# Designing an antibody against a HicB family antitoxin

Our target is a type II toxin-antitoxin system HicB family antitoxin from Alphaproteobacteria.

Target sequence: MTIRYHVTVSRLGDEWRAVCPALRRHGADIGGETREEALTHIDNAIQMILAQMQTDGIPPPPDETVPDSVVLTFAAEGEAE

Starting antibody Fv, numbered sequentially along each chain: VH: QVQLQQSRAELARPGASVKMSCKASGYTFTNYIMQWVKQRPGQALEWIGYIFPRIDYIKNNQKFKDKATLTADKSSSTAYMQLSSLTSDDSAVYYCARGFHFFDYWGQGTTLTVSS VL: DIVLTQSPAILSVTPGDSVSLSCRASQSIEDFLHWYQQRSHESPRLLITYDNRLASGIPSRFSGNGSGTDFTLNINSVETEDFGMYFCQQYYDEPYTFGGGTKLEIK

Folding the sequences together gives this model.
């Protein structure tokens, strides 16, 4: 019912960069001016990627766990049972 | 069917500003990032920046941060780029393109000519 | 900035030939390299993503390989519609950059 992805958020100069390793090759790499903004941006980027995958009939890849990360949770698309 | 329709060719004088448009159709506008790319004859394509319309987040190539202003109108599914303080180096074809890390659909290009 | 150097600048071939186009990155970009085709008077068209993933609708005569700094676009048995410019693009790190292109022309 839910999909979880680990994301890293790190400081890059005067900006923050958020990355989702599992979705790195789908665009889950985005910045922000603050840590909270970068987290909001990566959350929205993952929602965008999952919507694109649903439209294309591509199953979301499995999560990649990584140290010093935050877990974000998303609604999963699936059959009712 | 996905289509990016760009505004007509522009002729401008040095020091002026122009605003060009890229109207998207055939997909959910807020589900994709819109990119802008510059192409001068005989030179490599240059990444200008992008806008994420869902959240109005903009990222510019540092080279263009004082040159290009990116906006989007979600209600009309249209992205805009304004180029300011024009010089002859700004004469180029400008493309909008859909996608984040790779650009799967491209507009037809808008030609800007800056002449003194 | 990550520089992408494409070679040769011009590649003259006869339809039916098989060719390889080179793209070299100034530092490792893993497999974050994409290929585009631009025919005369057209906008670019996506061919290959992440070094070797064929984009939707692209014929199987196109393929990519490489990793790190050295990448190759292969065209097996060139067809007349394949003549034009080919660009590589990296999205490994900002600013995102393109190669200078290889012109594929009829001999």

All structures and binding effects here are computed predictions that would still need experimental testing.

## 1. Heavy 52 and 100, light 96

We begin with tyrosine in place of heavy Phe52, leucine in place of heavy Phe100 and phenylalanine in place of light Tyr96. Phe52, in CDR-H2, rests on target Ile30, Asn44, Ala45 and Met48; Phe100, in CDR-H3, meets Gly27 and Ile30; Tyr96 has no steady contact.

The modelled interaction gets weaker, so the starting design remains our incumbent, the best so far. The pose shifts, and Tyr52 hydrogen-bonds to target Asn44's backbone but leaves its hydrophobic partners, perhaps a poor trade.

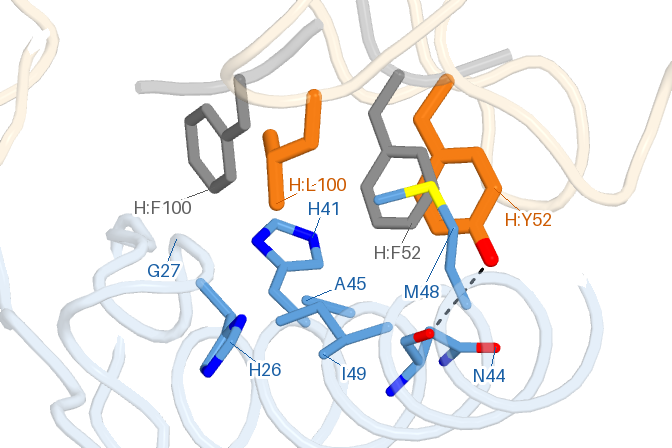
Heavy Tyr52 and Leu100 near target Gly27, Asn44 and Met48, with old side chains gray, new ones orange and target residues blue. These views use one predicted model apiece and draw its polar contacts as dashes; the text goes by what most predictions agree on, which may be fewer bonds.

## 2. Heavy 101

Next comes lysine in place of heavy His101, which lies against target Gly27. The modelled interaction holds about steady, and we keep the incumbent. Lysine touches the same glycine, apparently gaining little from its charge.

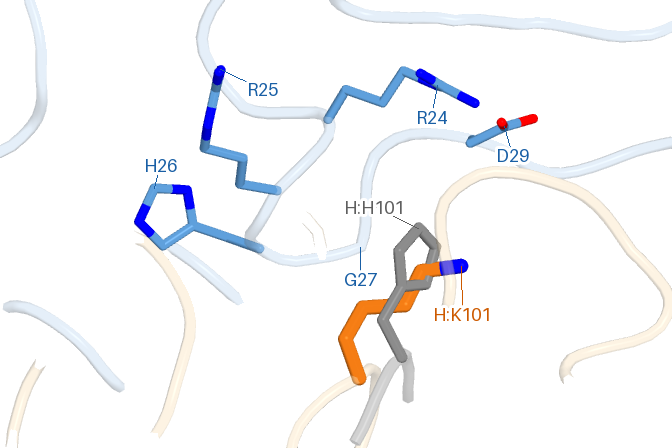
Lysine in place of heavy His101, near target Arg25, His26 and Gly27.

## 3. Heavy 54

Now take isoleucine in place of heavy Arg54, a CDR-H2 residue leaning on target Asn44. This makes the modelled interaction much weaker. Isoleucine still reaches Asn44, but hydrogen bonds to target Gly31 and Gln52 disappear elsewhere. A branched hydrocarbon may suit this polar spot poorly.

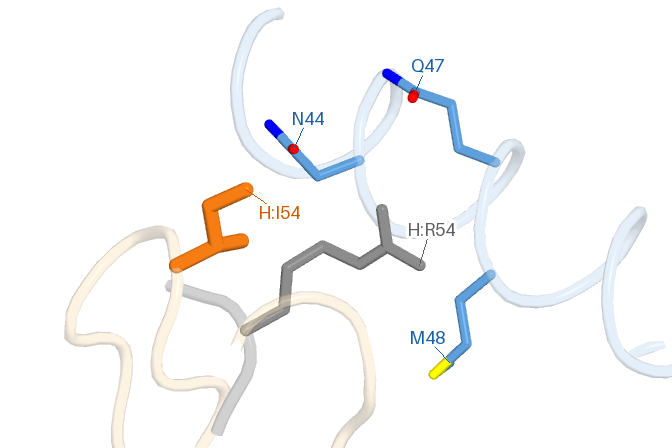
Isoleucine in place of heavy Arg54, near target Asn44, Gln47 and Met48.

## 4. Heavy 32 and 57, light 92

Here we have phenylalanine in place of heavy Tyr32, serine in place of heavy Tyr57 and proline in place of light Tyr92. Tyr32, in CDR-H1, touches target Gln52. Tyr57, in CDR-H2, covers Ile30 and His41 and bonds to Gly31's backbone, while Tyr92, in CDR-L3, grazes Arg17 and Arg24.

The modelled interaction is far weaker, and no reliable pose emerges. Losing Tyr57's broad ring is one plausible cause among the three.

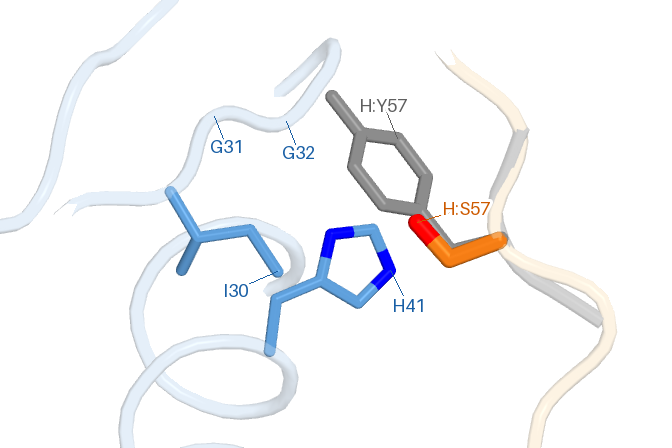
Serine in place of heavy Tyr57, overlaid on the earlier pose near target Ile30, Gly31 and His41.

## 5. Heavy 33, 55 and 100

This design puts leucine in place of heavy Ile33, phenylalanine in place of heavy Ile55 and proline in place of heavy Phe100. The old residues touch, respectively, target Met48, His41 with Asn44, and Gly27 with Ile30.

We get a weaker modelled interaction. Phe55 adds target Thr40, but Leu33 and Pro100 hardly reach the target, so lost packing may outweigh the gain.

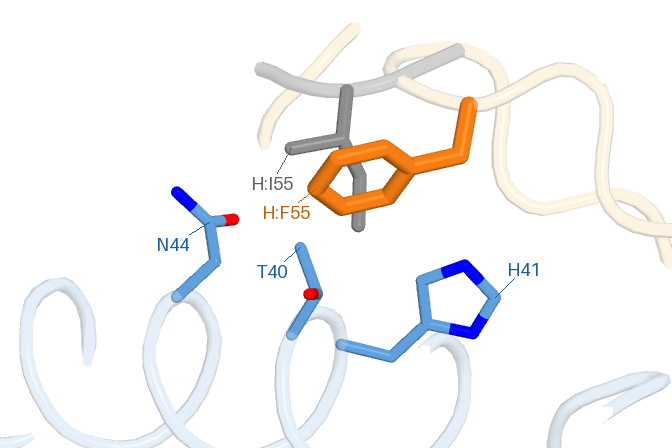
Phenylalanine in place of heavy Ile55, near target Thr40, His41 and Asn44.

## 6. Heavy 54

What about lysine in place of heavy Arg54, against target Asn44? The modelled interaction weakens. Lysine hydrogen-bonds to Asn44, but the pose moves and light Glu30 loses its salt bridge to target Arg24. Charge alone seems insufficient; arginine's reach and flat tip may matter.

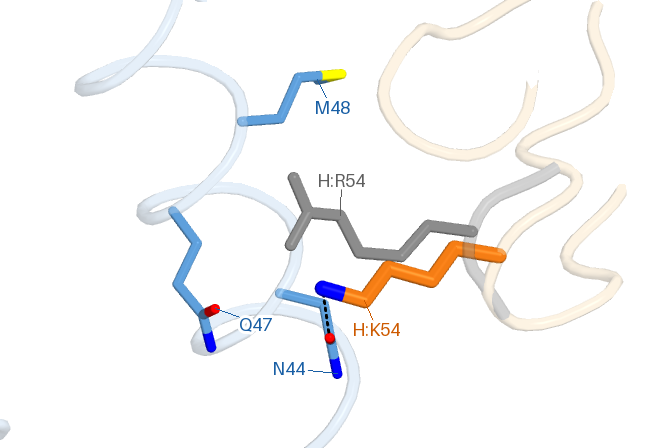
Lysine in place of heavy Arg54, near target Asn44, Gln47 and Met48.

## 7. Heavy 55 and 101, light 55

Consider valine in place of heavy Ile55, serine in place of heavy His101 and glycine in place of light Ala55. Ile55 contacts target His41 and Asn44, His101 contacts Gly27, and Ala55, in CDR-L2, has no lasting partner.

The modelled interaction gets stronger, and all three replacements enter the new incumbent. Val55 keeps isoleucine's contacts, while Ser101 bonds to target Arg25's backbone and nestles against His26. A small hydroxyl side chain may fit this spot well, though we cannot credit any one replacement.

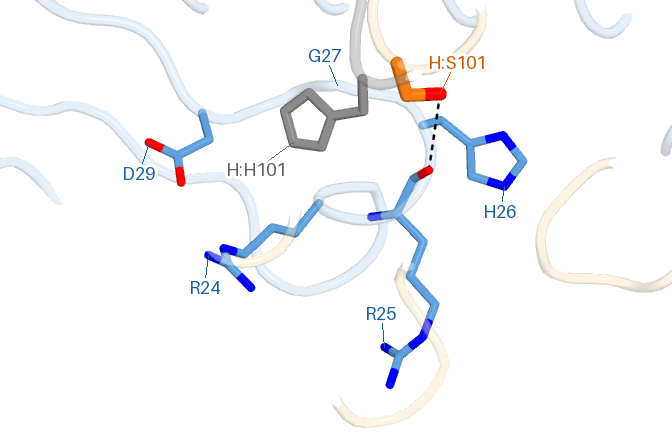
Serine in place of heavy His101, near target Arg25, His26 and Gly27.

## 8. Heavy 50

We move to asparagine in place of heavy Tyr50, which brushes target Asp29 and Ile30 from CDR-H2. The result is a weaker modelled interaction. Asparagine finds no steady partner, and heavy Ser101 loses its contacts with target Arg25 and His26. The ring may help position neighboring loops.

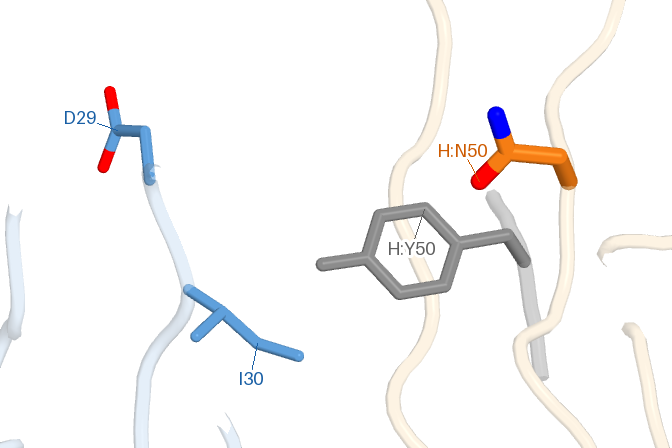
Asparagine in place of heavy Tyr50, near target Asp29 and Ile30.

## 9. Heavy 57 and 104, light 50

Now we put glutamine in place of heavy Tyr57, heavy Asp104 and light Tyr50. Tyr57 currently bonds to target Glu15 and covers Ile30, Gly31 and His41. Asp104, in CDR-H3, skims Gln52, and Tyr50, in CDR-L2, lies along Arg25 and bonds to His26.

The modelled interaction becomes much weaker, with no trustworthy pose. Glutamine can hydrogen-bond, but probably cannot replace the tyrosines' packing surfaces.

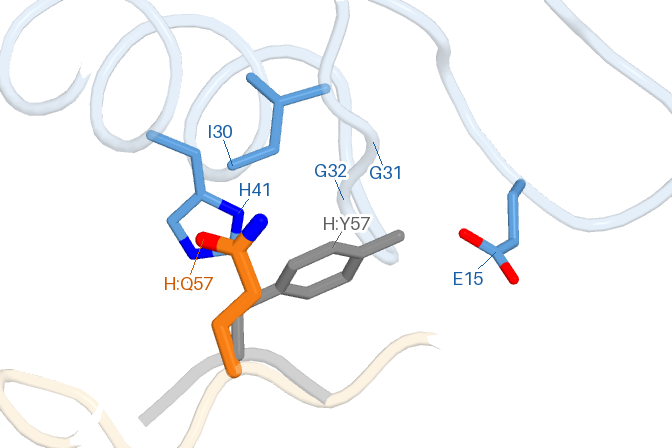
Glutamine in place of heavy Tyr57, overlaid on the earlier pose near target Glu15, Ile30 and His41.

## 10. Heavy 50, 55 and 100

In the heavy chain, take histidine in place of Tyr50, leucine in place of Val55 and tyrosine in place of Phe100. Tyr50 brushes target Asp29 and Ile30, Val55 meets His41 and Asn44, and Phe100 now sits against Gly27, Ala45, Met48 and Ile49.

Together they leave the modelled interaction far weaker. The pose shifts: Leu55 keeps its partners, His50 has none, and Tyr100 moves to target His26. Its hydroxyl may be unwelcome on the hydrophobic patch it leaves.

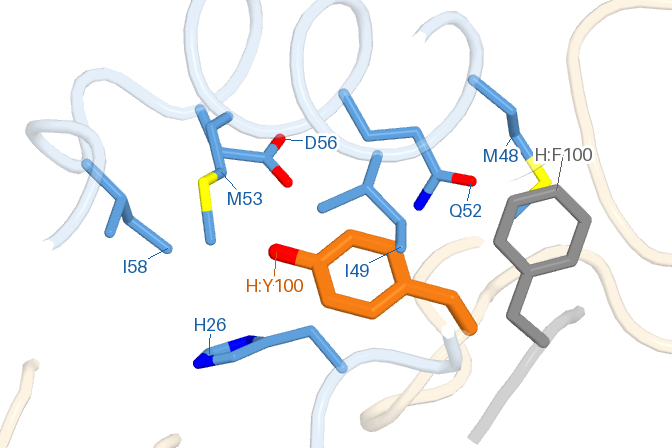
Tyrosine in place of heavy Phe100, near target His26, Met48 and Ile49.

## 11. Light 52

Next is glycine in place of light Asn52, a CDR-L2 residue without steady target contact. The modelled interaction strengthens, making this our incumbent. Glycine makes no contact either, but heavy Lys59 regains a salt bridge to target Glu15, and heavy Asp104 bonds to Gln52. Added loop flexibility could be responsible; local contacts do not explain it.

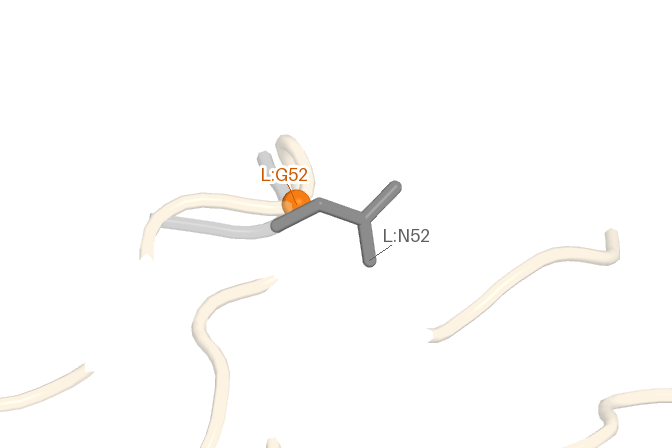
Glycine in place of light Asn52, with no target residue close enough to draw.

## 12. Heavy 32

Here is histidine in place of heavy Tyr32, beside target Gln52. Little changes in the modelled interaction, and the incumbent stays. Histidine keeps the packing and bonds to Gln52, but heavy Asp104 loses its own bond there, possibly an even exchange.

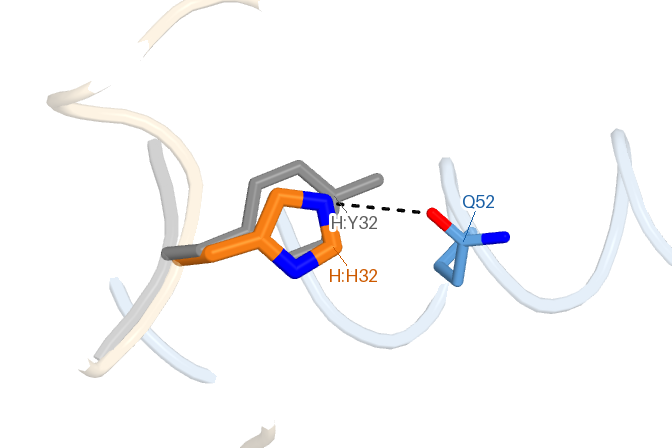
Histidine in place of heavy Tyr32, near target Gln52.

## 13. Heavy 98 and 100, light 92

This design has asparagine in place of heavy Arg98, valine in place of heavy Phe100 and glutamine in place of light Tyr92. Arg98, in CDR-H3, grazes target Gln52; Phe100 covers Ala45, Met48 and Ile49; Tyr92's backbone bonds to Arg24.

The modelled interaction comes out weaker. Gln92 preserves the backbone bond, but Asn98 loses touch and Val100 trades target Ala45 for Gly27. Valine may fill the patch less completely.

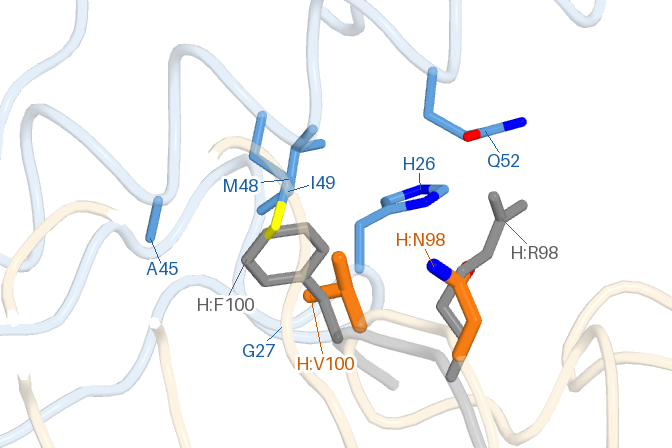
Heavy Val100 and Asn98 near target Gly27, Met48, Ile49 and Gln52.

## 14. Heavy 52 and 54, light 91

Take tyrosine in place of heavy Phe52, proline in place of heavy Arg54 and tryptophan in place of light Tyr91. Phe52 rests on target Ile30, Asn44 and Ala45. Arg54 now bonds to Asn44 and touches Met48, while Tyr91, in CDR-L3, lies against Arg25 and bonds to its backbone.

We see a weaker modelled interaction. Both new rings keep the old contacts, and Tyr52 adds a bond to target Asn44. Pro54 scarcely reaches it, making arginine's loss the likeliest cause.

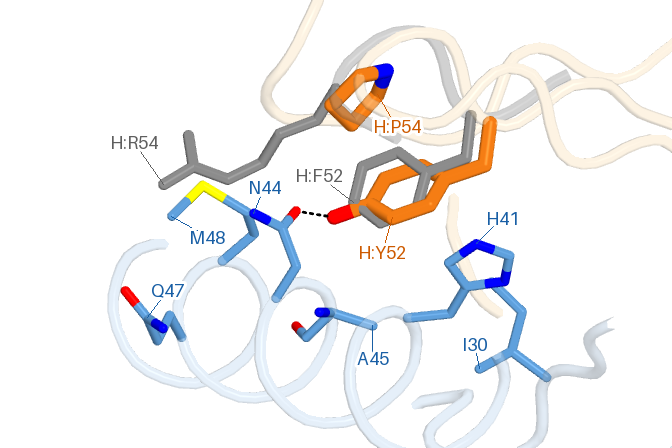
Heavy Tyr52 and Pro54 near target Ile30, Asn44, Ala45 and Met48.

## 15. Heavy 32

Now consider phenylalanine in place of heavy Tyr32, against target Gln52. The modelled interaction is essentially unchanged, and the incumbent stands. The ring still packs there, although heavy Asp104's bond to Gln52 goes. The hydroxyl looks dispensable, suggesting that design 4 suffered from its other replacements.

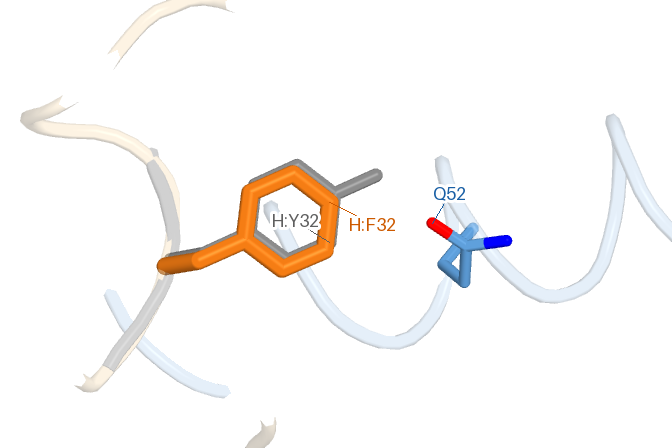
Phenylalanine in place of heavy Tyr32, near target Gln52.

## What the predictions favor

Our best is design 11, carrying heavy Val55 and Ser101 with light Gly52 and Gly55. Its modelled interaction is far stronger than the starting design's, and its interface is confidently predicted.

Its sequences: VH: QVQLQQSRAELARPGASVKMSCKASGYTFTNYIMQWVKQRPGQALEWIGYIFPRVDYIKNNQKFKDKATLTADKSSSTAYMQLSSLTSDDSAVYYCARGFSFFDYWGQGTTLTVSS VL: DIVLTQSPAILSVTPGDSVSLSCRASQSIEDFLHWYQQRSHESPRLLITYDGRLGSGIPSRFSGNGSGTDFTLNINSVETEDFGMYFCQQYYDEPYTFGGGTKLEIK

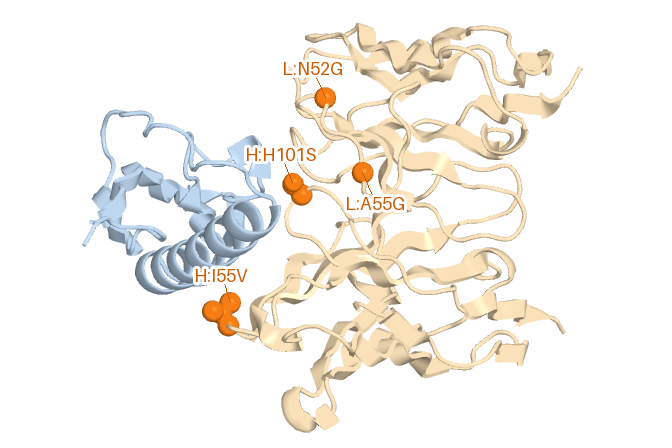
The final complex, with the target pale blue, the binder pale orange and side chains that differ from the start as orange spheres.

Around target Ile30, Ala45, Met48 and Ile49, the predictions favor aromatic packing from heavy Phe52, Tyr57 and Phe100, with Tyr50 behind them, though much of that evidence comes from combined replacements. At target Asn44, they favor heavy Arg54 beside a compact Val55. Heavy Lys59 pairs with target Glu15, and heavy position 32 accepts several different rings against Gln52.

Target Arg24, Arg25 and His26 are best served by acidic light Glu30, Asp31 and Asp93, aromatic light Phe32, Tyr50 and Tyr91, and a small polar residue at heavy 101. Glycine at light 52 helps in the model without touching the target.

The predictions discourage replacing heavy Arg54, even with lysine, shrinking the contacting aromatics, or giving up hydrophobic packing for an extra hydrogen bond.